The target is phenylacetic acid degradation protein B from Gemmatimonadota, or possibly one domain of it: MGHLSGEYLYEIFARQKREDRLEHIGTISAPNAALARAYAWQTYDEQKWFEMVVAPREAFEAVNRDEEPFTLSPAEAR

The starting binder is a nanobody, numbered sequentially along its chain: EVQLVESGGGLVEAGGSLRLSCVASGLTSSLESMAWFRQVPGQEREFVSHIGWKVGKTYYADSVKGRFTISRDNAKNAMYLQMNELKPDDTAVYYCAAADYIIMDIDRPELYRFWGQGTQVTVSS

Predicted starting complex, target first:
């Protein structure tokens, strides 16, 4: 997976309450994981989050198709 | 395939106003970042304005602050640039740019995934 002129895509997952499921809330570009964490926290600062995590898009492995059945869709260049 | 189409450019006298539109089609996911850039032949693309899809926060280049206003209509997948108090220095091709991810370094054109073909704005003195 290519990167964007020194940046990588990170998928952001979060939940508002301990009992909630972790859900994908967005995608952010960042040069590394440390900045991705900071950017995600800054971007979604309007809510209180029990937990927020980021994962590089390149860490995801397609199971069946390039097209994702959810809103989480690692970009395949088209 | 995602396509961005600009409209609303033209010739206007200095001190006049124009409203640019950018309509996105072919979306498979939400546009998180949308921006306007402009370019004069022989120069690099210059950042003009940025609007986030989800938060709606707006940002402007210093050269256009107070004169230009960016907005969006989520129902129409459209973004607008209201340009007031136009100056000859605003003459350029204006490009709509977007990404389906959040961009923090909003003035770096290489971070935007989708681009329109541009619309000419010419401001005569």
């Amino acid at each position: 997976m290519g990167h964007l002129s020194g940046e990588y895509l990170y998928e952001i997952f979060a939940r508002q309450k301990r009992e909630d499921r972790l859900e994908h809330i967005g995608t952010i570009s960042a040069p590394n994981a440390a900045l991705a964490r900071a950017y995600a926290w800054q971007t979604y600062d309007e809510q209180k989050w029990f937990e927020m995590v980021v994962a590089p898009r390149e860490a995801f492995e397609a199971v069946n198709r390039d097209e994702e059945p959810f809103t989480l869709s690692p970009a395949e260049a088209r | 395939e995602v396509q961005l189409v600009e409209s609303g450019g033209g010739l206007v006298e200095a001190g006049g106003s124009l409203r640019l539109s950018c309509v996105a089609s072919g979306l498979t996911s939400s546009l998180e970042s949308m921006a306007w850039f402009r370019q004069v032949p022989g120069q690099e693309r210059e950042f003009v304005s940025h609007i986030g899809w989800k938060v709606g926060k707006t940002y402007y280049a210093d050269s256009v602050k107070g004169r230009f206003t960016i907005s969006r209509d989520n129902a129409k997948n459209a973004m607008y640039l209201q340009m007031n108090e136009l100056k000859p220095d605003d003459t350029a091709v204006y490009y709509c740019a977007a990404a389906d991810y959040i961009i923090m370094d909003i003035d770096r054109p290489e971070l935007y995934r989708f681009w329109g073909q541009g619309t000419q704005v010419t401001v005569s003195s």

The site combines the target's strand residues Leu9 and Ile25 to Ser29, a helical face bearing Tyr39, Gln42 and Thr43, and loop residues Ser5, Glu7 and Tyr44 to Glu46. The nanobody engages it mainly through CDR3, its third binding loop.

Every structure and outcome here is computed, with nothing measured in an assay. Each trial substitutes nanobody residues in the current lead, the best design so far.

## Trial 1: Positions 101, 111 and 113

What happens with asparagine in place of Tyr101, tyrosine in place of Leu111 and lysine in place of Arg113? Tyr101 rests on target Leu4, Leu9, Thr27 and Ser29, Leu111 meets target Leu4 and Glu7, and Arg113 grazes target Ala75 and Glu76.

Result: Predicted binding is much weaker. No reliable pose emerges, and the lost ring at 101 is only one possible cause.

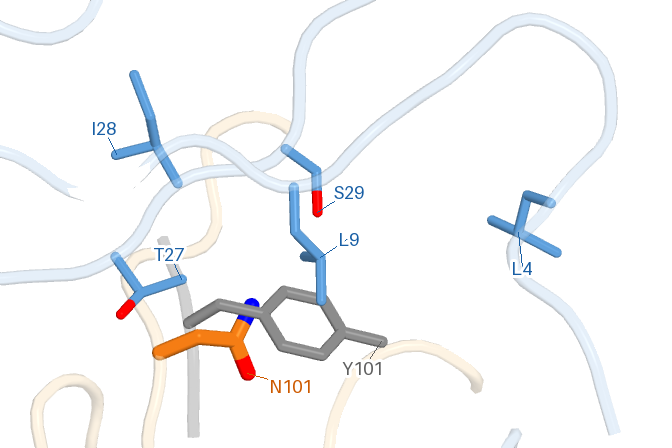
Asparagine (orange) in place of Tyr101 (gray), with target Leu9, Thr27 and Ser29 (blue). Only one of the repeated predictions is pictured each time, with dashes for its possible hydrogen bonds; a bond that most other predictions lack is treated as absent in the text.

## Trial 2: Three light contacts

Val55 in CDR2, Ile103 and Arg113 only brush the target, at Glu46, Ser29 and Ala75/Glu76 respectively. Can they become lysine, tyrosine and asparagine?

Result: The combination is expected to hurt badly. The binder cannot be placed confidently, and those faint contacts don't explain why.

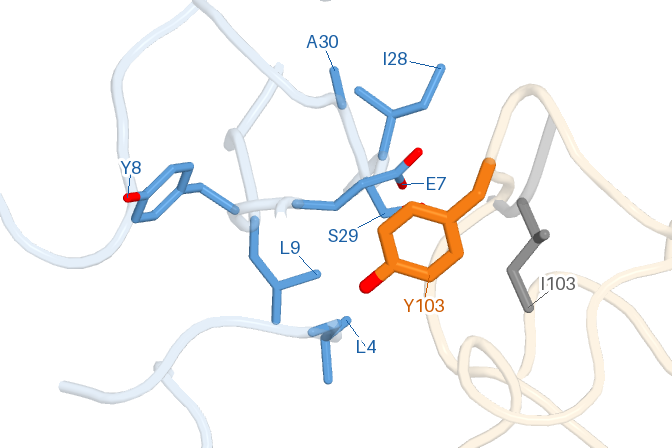
Tyrosine in place of Ile103, overlaid on the earlier pose, with target Glu7, Leu9 and Ser29.

## Trial 3: A charge at 104

Met104 lies against target Ile28, Tyr39 and Gln42. What does glutamate do in its place?

Result: Predicted binding is weaker. The pose is uncertain, but a carboxylate probably pays a price for shedding water beside this largely nonpolar patch.

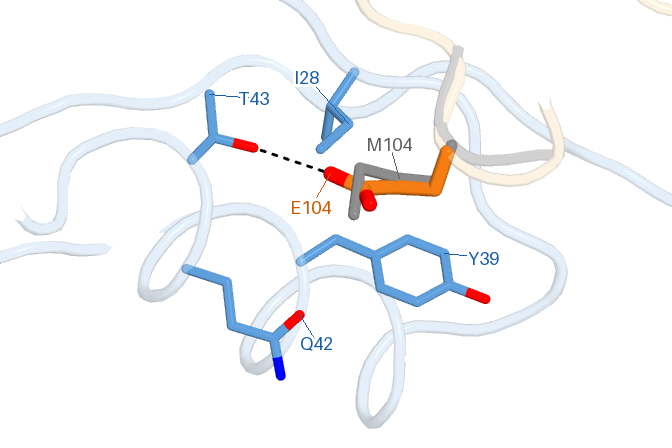
Glutamate in place of Met104, with target Ile28, Tyr39 and Gln42.

## Trial 4: Positions 54, 111 and 113

How about leucine in place of Lys54, alanine in place of Leu111 and lysine in place of Arg113? Only Leu111 makes substantial contact, with target Leu4 and Glu7.

Result: These substitutions are expected to hurt greatly. No dependable pose appears. Shortening Leu111 may remove useful packing, though its effect isn't isolated.

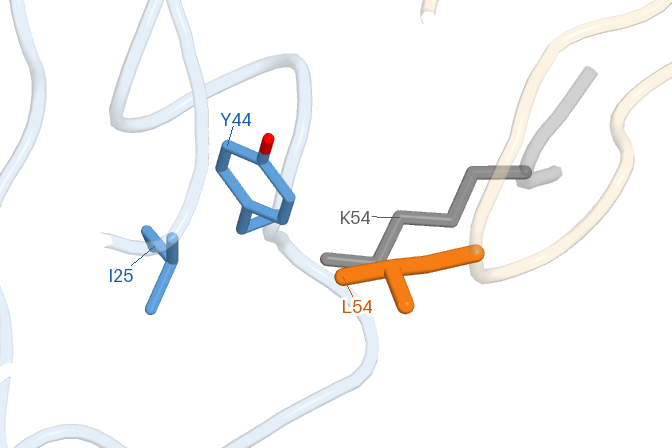
Leucine in place of Lys54, with target Ile25 and Tyr44.

## Trial 5: Position 113 alone

Arg113 skims target Ala75 and Glu76. Does glutamine in its place matter?

Result: Predicted binding is about the same, and the current lead stays. Gln113 brushes target Met1 in a shifted pose, where Tyr101 leaves target Leu4 and Ile102 loses a hydrogen bond to target Ser29. The charge at 113 seems dispensable.

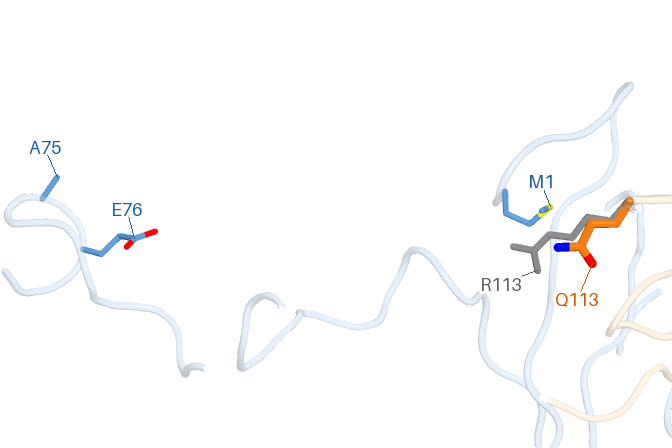
Glutamine in place of Arg113, with target Met1, Ala75 and Glu76.

## Trial 6: Positions 55, 102 and 104

What follows from tyrosine in place of Val55, histidine in place of Ile102 and leucine in place of Met104? Ile102 pairs backbones with target Thr27 and Ser29 and nestles against target Ile28, Thr43 and Tyr44. Val55 grazes target Glu46, while Met104 covers the patch around target Tyr39.

Result: Predicted binding weakens. Histidine may be too polar here, but three changes and an unresolved pose leave that open.

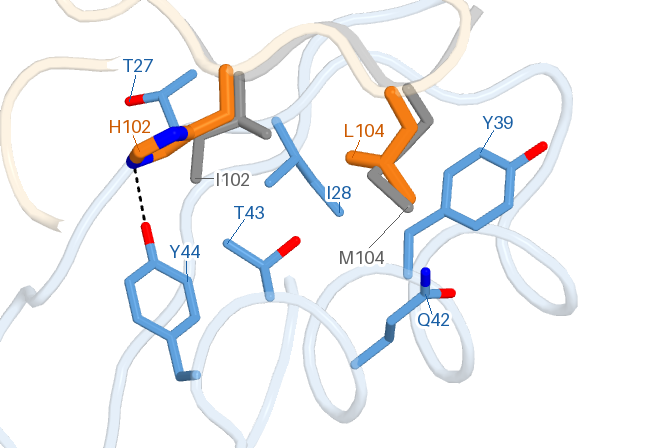
Histidine in place of Ile102 and leucine in place of Met104, with target Ile28, Tyr39 and Thr43.

## Trial 7: An amide at 101

Can glutamine serve in place of Tyr101, against target Leu4, Leu9, Thr27 and Ser29?

Result: It is expected to hurt. No trustworthy pose results. A flexible amide probably cannot match the broad packing surface of a ring.

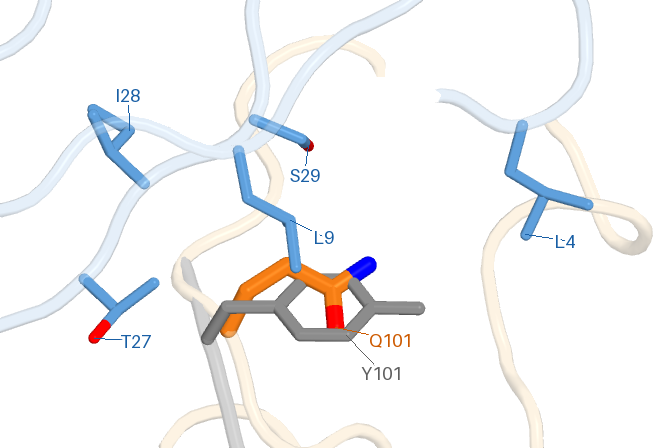
Glutamine in place of Tyr101, with target Leu4, Leu9 and Thr27.

## Trial 8: An indole at 102

Ile102 sits between the target's strand and its Thr43 and Tyr44. How does tryptophan fare in its place?

Result: Predicted binding is stronger, and this becomes the current lead. Trp102 keeps the backbone pairing, contacts target Ile28 and hydrogen-bonds to target Thr43. As the pose shifts, binder Glu32 in CDR1 bonds to target Tyr44 and the Thr27 backbone, Val55 meets target Tyr44, and Met104 leaves target Ile28. The gain may come partly from recruiting the other loops.

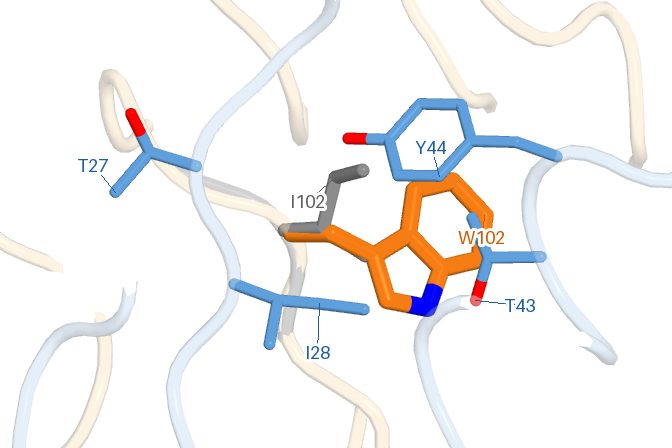
Tryptophan in place of Ile102, with target Ile28, Thr43 and Tyr44.

## Trial 9: Positions 52, 102 and 104

What about leucine in place of Gly52, with valine in place of both Trp102 and Met104? Gly52 has no steady partner, Trp102 holds the target's strand and Thr43, and Met104 touches target Tyr39.

Result: The trio is expected to help, and all three carry forward. Val102 retains the backbone pairing and packing, Val104 meets target Tyr39, and Leu52 grazes target Thr43, though Glu32 releases target Tyr44. Valine's liking for extended backbones may contribute, but no substitution can be credited alone.

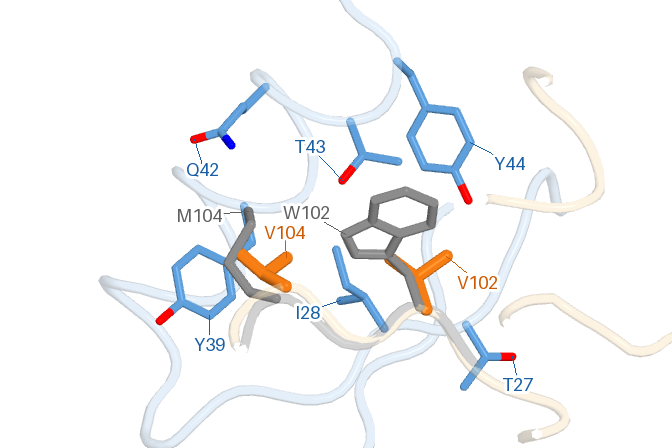
Valine in place of Trp102 and Met104, with target Ile28, Tyr39 and Thr43.

## Trial 10: Threonine at 101

Tyr101 now covers target Leu9, Thr27 and Ser29. What changes with threonine in its place?

Result: Predicted binding is far weaker. Of those partners, Thr101 keeps only Thr27. The pose moves, breaking hydrogen bonds from Val102 to target Ser29 and from binder Lys57 to target Gln42. The ring plausibly helps align the loop.

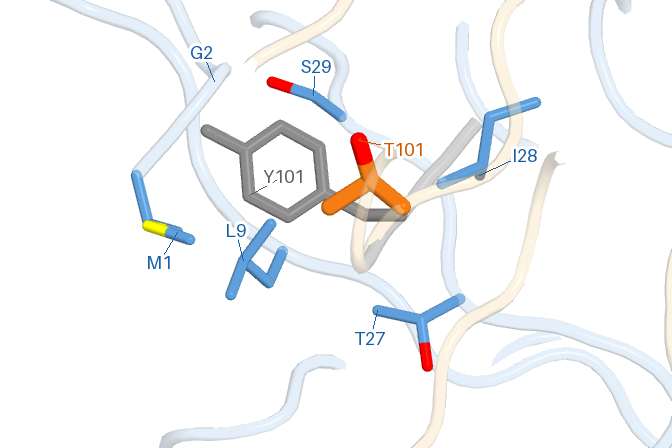
Threonine in place of Tyr101, with target Leu9, Thr27 and Ser29.

## Trial 11: Positions 102, 104 and 110

Val102 pairs with the target strand, Val104 touches target Tyr39, and Glu110's backbone bonds to target Ser5. What if they become threonine, leucine and glutamine, respectively?

Result: This is expected to hurt considerably. In a shifted pose, Thr102 bonds to target Tyr44 but loses target Ser29, Leu104 adds target Ile28, and Gln110 disengages. Threonine's hydroxyl may favor an arrangement that competes with strand pairing.

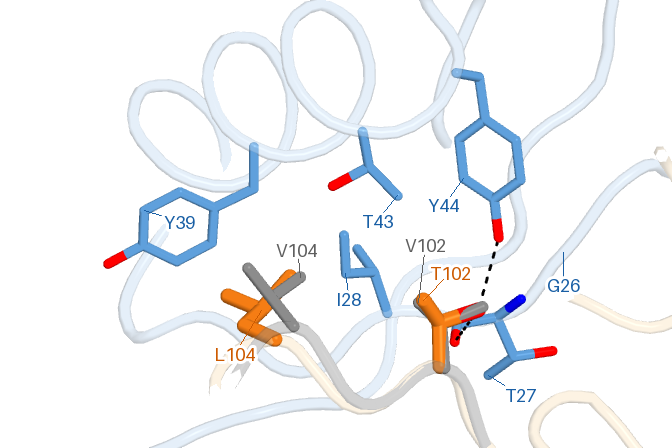
Threonine in place of Val102 and leucine in place of Val104, the old binder overlaid on the new pose, with target Thr27, Tyr39 and Tyr44.

## Trial 12: Histidine at 111

Leu111 leans on target Glu7. How does histidine do in its place?

Result: Weaker binding is predicted. His111 only skims target Leu4 and Glu7, and binder Arg108 loses its salt bridge to target Glu7 and hydrogen bond to target Ser5. Leucine's packing probably supports those neighboring polar contacts.

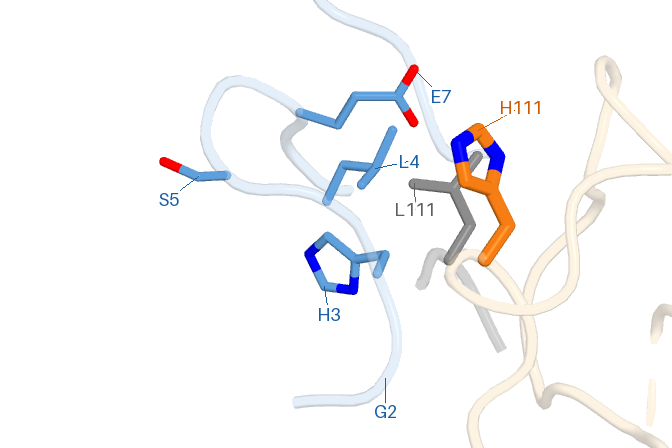
Histidine in place of Leu111, with target Leu4, Ser5 and Glu7.

## Trial 13: One substitution per loop

What comes of arginine in place of Glu32, phenylalanine in place of Leu52 and glutamine in place of Glu110? Their respective target partners are Gly26 and Thr27, Thr43 (lightly), and Ser5.

Result: Predicted binding falls sharply. No clear pose remains. Arginine cannot accept glutamate's hydrogen bond from the target backbone, which may be part of the cause.

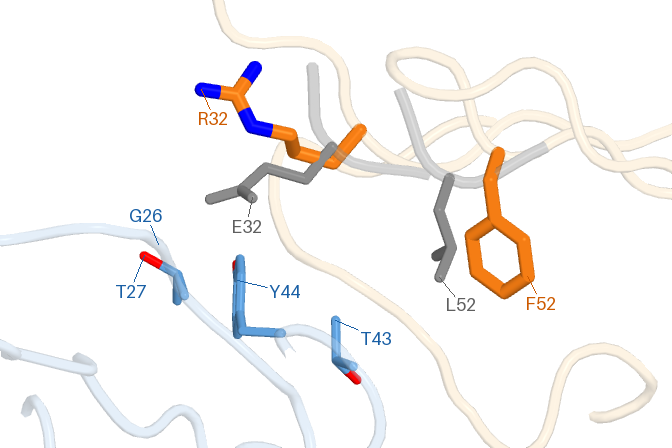
Arginine in place of Glu32 and phenylalanine in place of Leu52, with target Gly26, Thr27 and Thr43.

## Trial 14: Positions 57, 101 and 102

Lys57 bonds to the backbone of target Gln42 and Thr43, forms a salt bridge with target Asp45 and touches target Glu46. Tyr101 and Val102 line the target strand. Can serine, glutamine and leucine take their respective places?

Result: The set is expected to hurt severely. The pose is unresolved. Gln101 is already unfavorable alone in the starting design, and serine likely cannot reach lysine's partners.

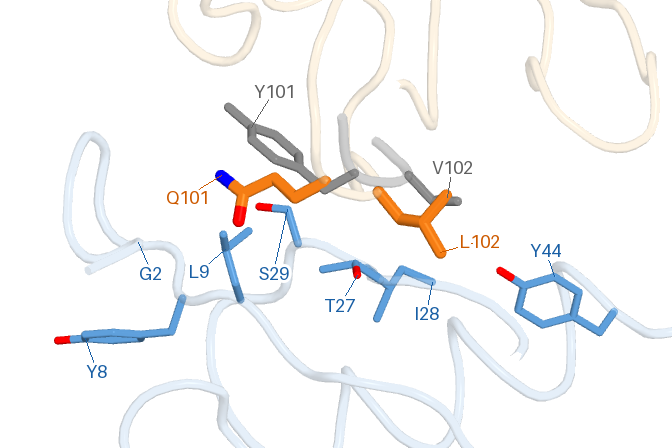
Leucine in place of Val102 and glutamine in place of Tyr101, overlaid on the earlier pose, with target Leu9, Thr27 and Ser29.

## Trial 15: Similar shapes

Does threonine in place of Val55, with isoleucine in place of Val102 and Leu111, make a difference? The originals contact the target's Tyr44, strand and Glu7, respectively.

Result: Predicted binding is much weaker. Both isoleucines keep their positions' contacts, but Thr55 leaves target Tyr44 and Lys57 loses both bonds to the target backbone. A loosened CDR2 may be responsible, though the trigger is unclear.

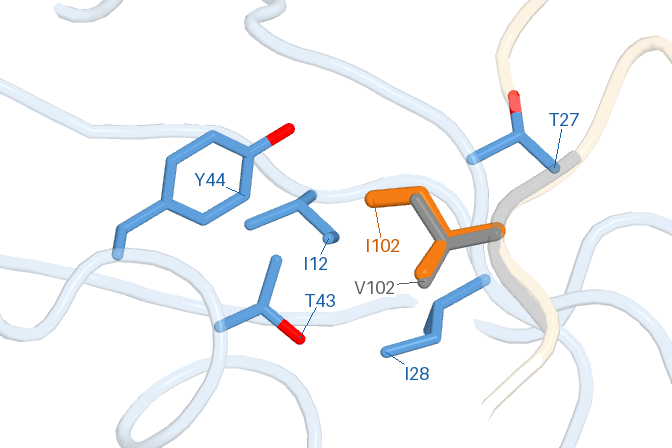
Isoleucine in place of Val102, with target Ile28, Thr43 and Tyr44.

## Trial 16: Rearranging charges

Glu32 bonds to target Thr27, Val104 meets target Tyr39, and Arg108 holds target Ser5 and Glu7. What do glutamine, glutamate and lysine do in their respective places?

Result: They are expected to hurt substantially. Gln32 preserves its contacts and Glu104 adds a bond to target Thr43, but Lys108 has no steady partner. Losing arginine's contacts and placing charge against target Tyr39 are both plausible costs.

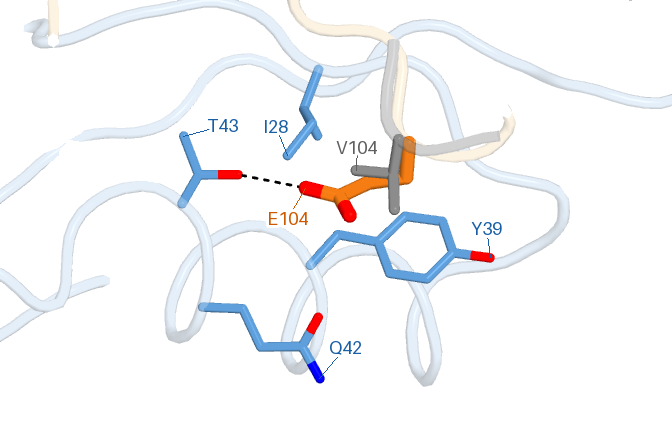
Glutamate in place of Val104, with target Tyr39 and Thr43.

## Trial 17: Position 52 alone

Leu52 just reaches target Thr43. What is the effect of threonine in its place?

Result: Predicted binding is essentially unchanged, so Leu52 stays. Thr52 makes the same glancing contact, suggesting some tolerance here.

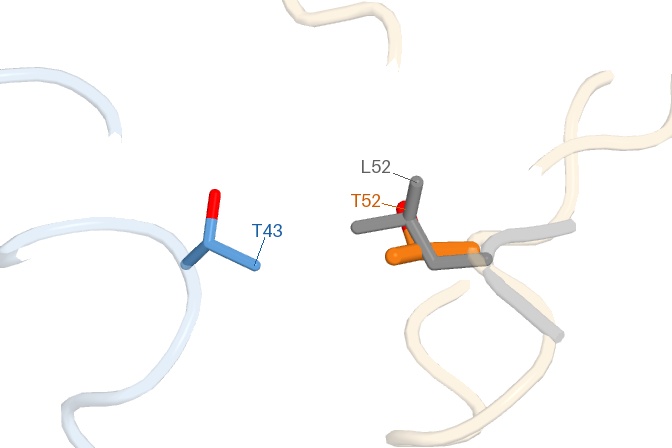
Threonine in place of Leu52, with target Thr43.

## Trial 18: Three rings

What happens with histidine in place of Glu32 and phenylalanine in place of Tyr101 and Val104? The first two flank target Thr27, and Val104 rests on target Tyr39.

Result: Far weaker binding is predicted. Without a reliable pose, possible crowding at 104 cannot be separated from the lost carboxylate or hydroxyl.

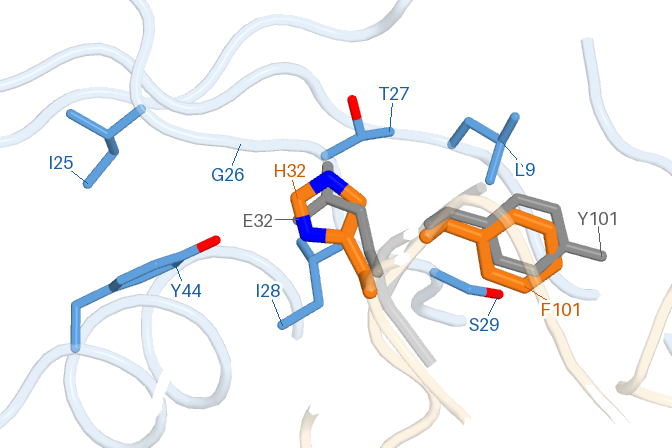
Phenylalanine in place of Tyr101 and histidine in place of Glu32, with target Leu9, Gly26 and Thr27.

## What this target wants

The best design comes from trial 9 and carries Leu52, Val102 and Val104: EVQLVESGGGLVEAGGSLRLSCVASGLTSSLESMAWFRQVPGQEREFVSHILWKVGKTYYADSVKGRFTISRDNAKNAMYLQMNELKPDDTAVYYCAAADYVIVDIDRPELYRFWGQGTQVTVSS

Its predicted binding is far stronger than the starting design's, with moderate confidence in the modelled interface.

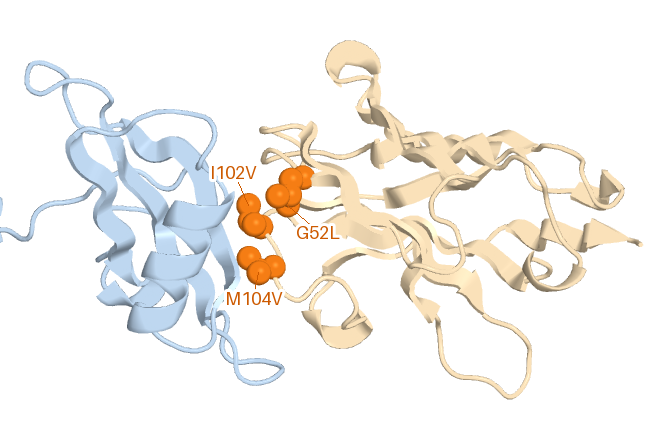
The final complex, with the target pale blue, the binder pale orange and the changed side chains as orange spheres.

The predictions favor a CDR3 that pairs its backbone with target Thr27 and Ser29 through position 102. Tryptophan outperforms isoleucine there, and valine does better still when combined with Leu52 and Val104, so size alone is no guide. On either side, they favor tyrosine at 101 over target Leu9 and a nonpolar residue at 104 against target Tyr39.

Around that core, the favored design has a hydrogen-bond acceptor at 32, nonpolar Val55 against target Tyr44, and long, positive Lys57 and Arg108 facing target Asp45 and Glu7, with Leu111 apparently supporting the arginine. Positions 52 and 113 each tolerate a neutral polar substitution.

The predictions argue against smaller polar residues at 101, negative charge at 104 and histidine at 111. They also disfavor combinations that disturb the strand pairing or the contacts of Lys57 and Arg108, even when the substitutions look conservative.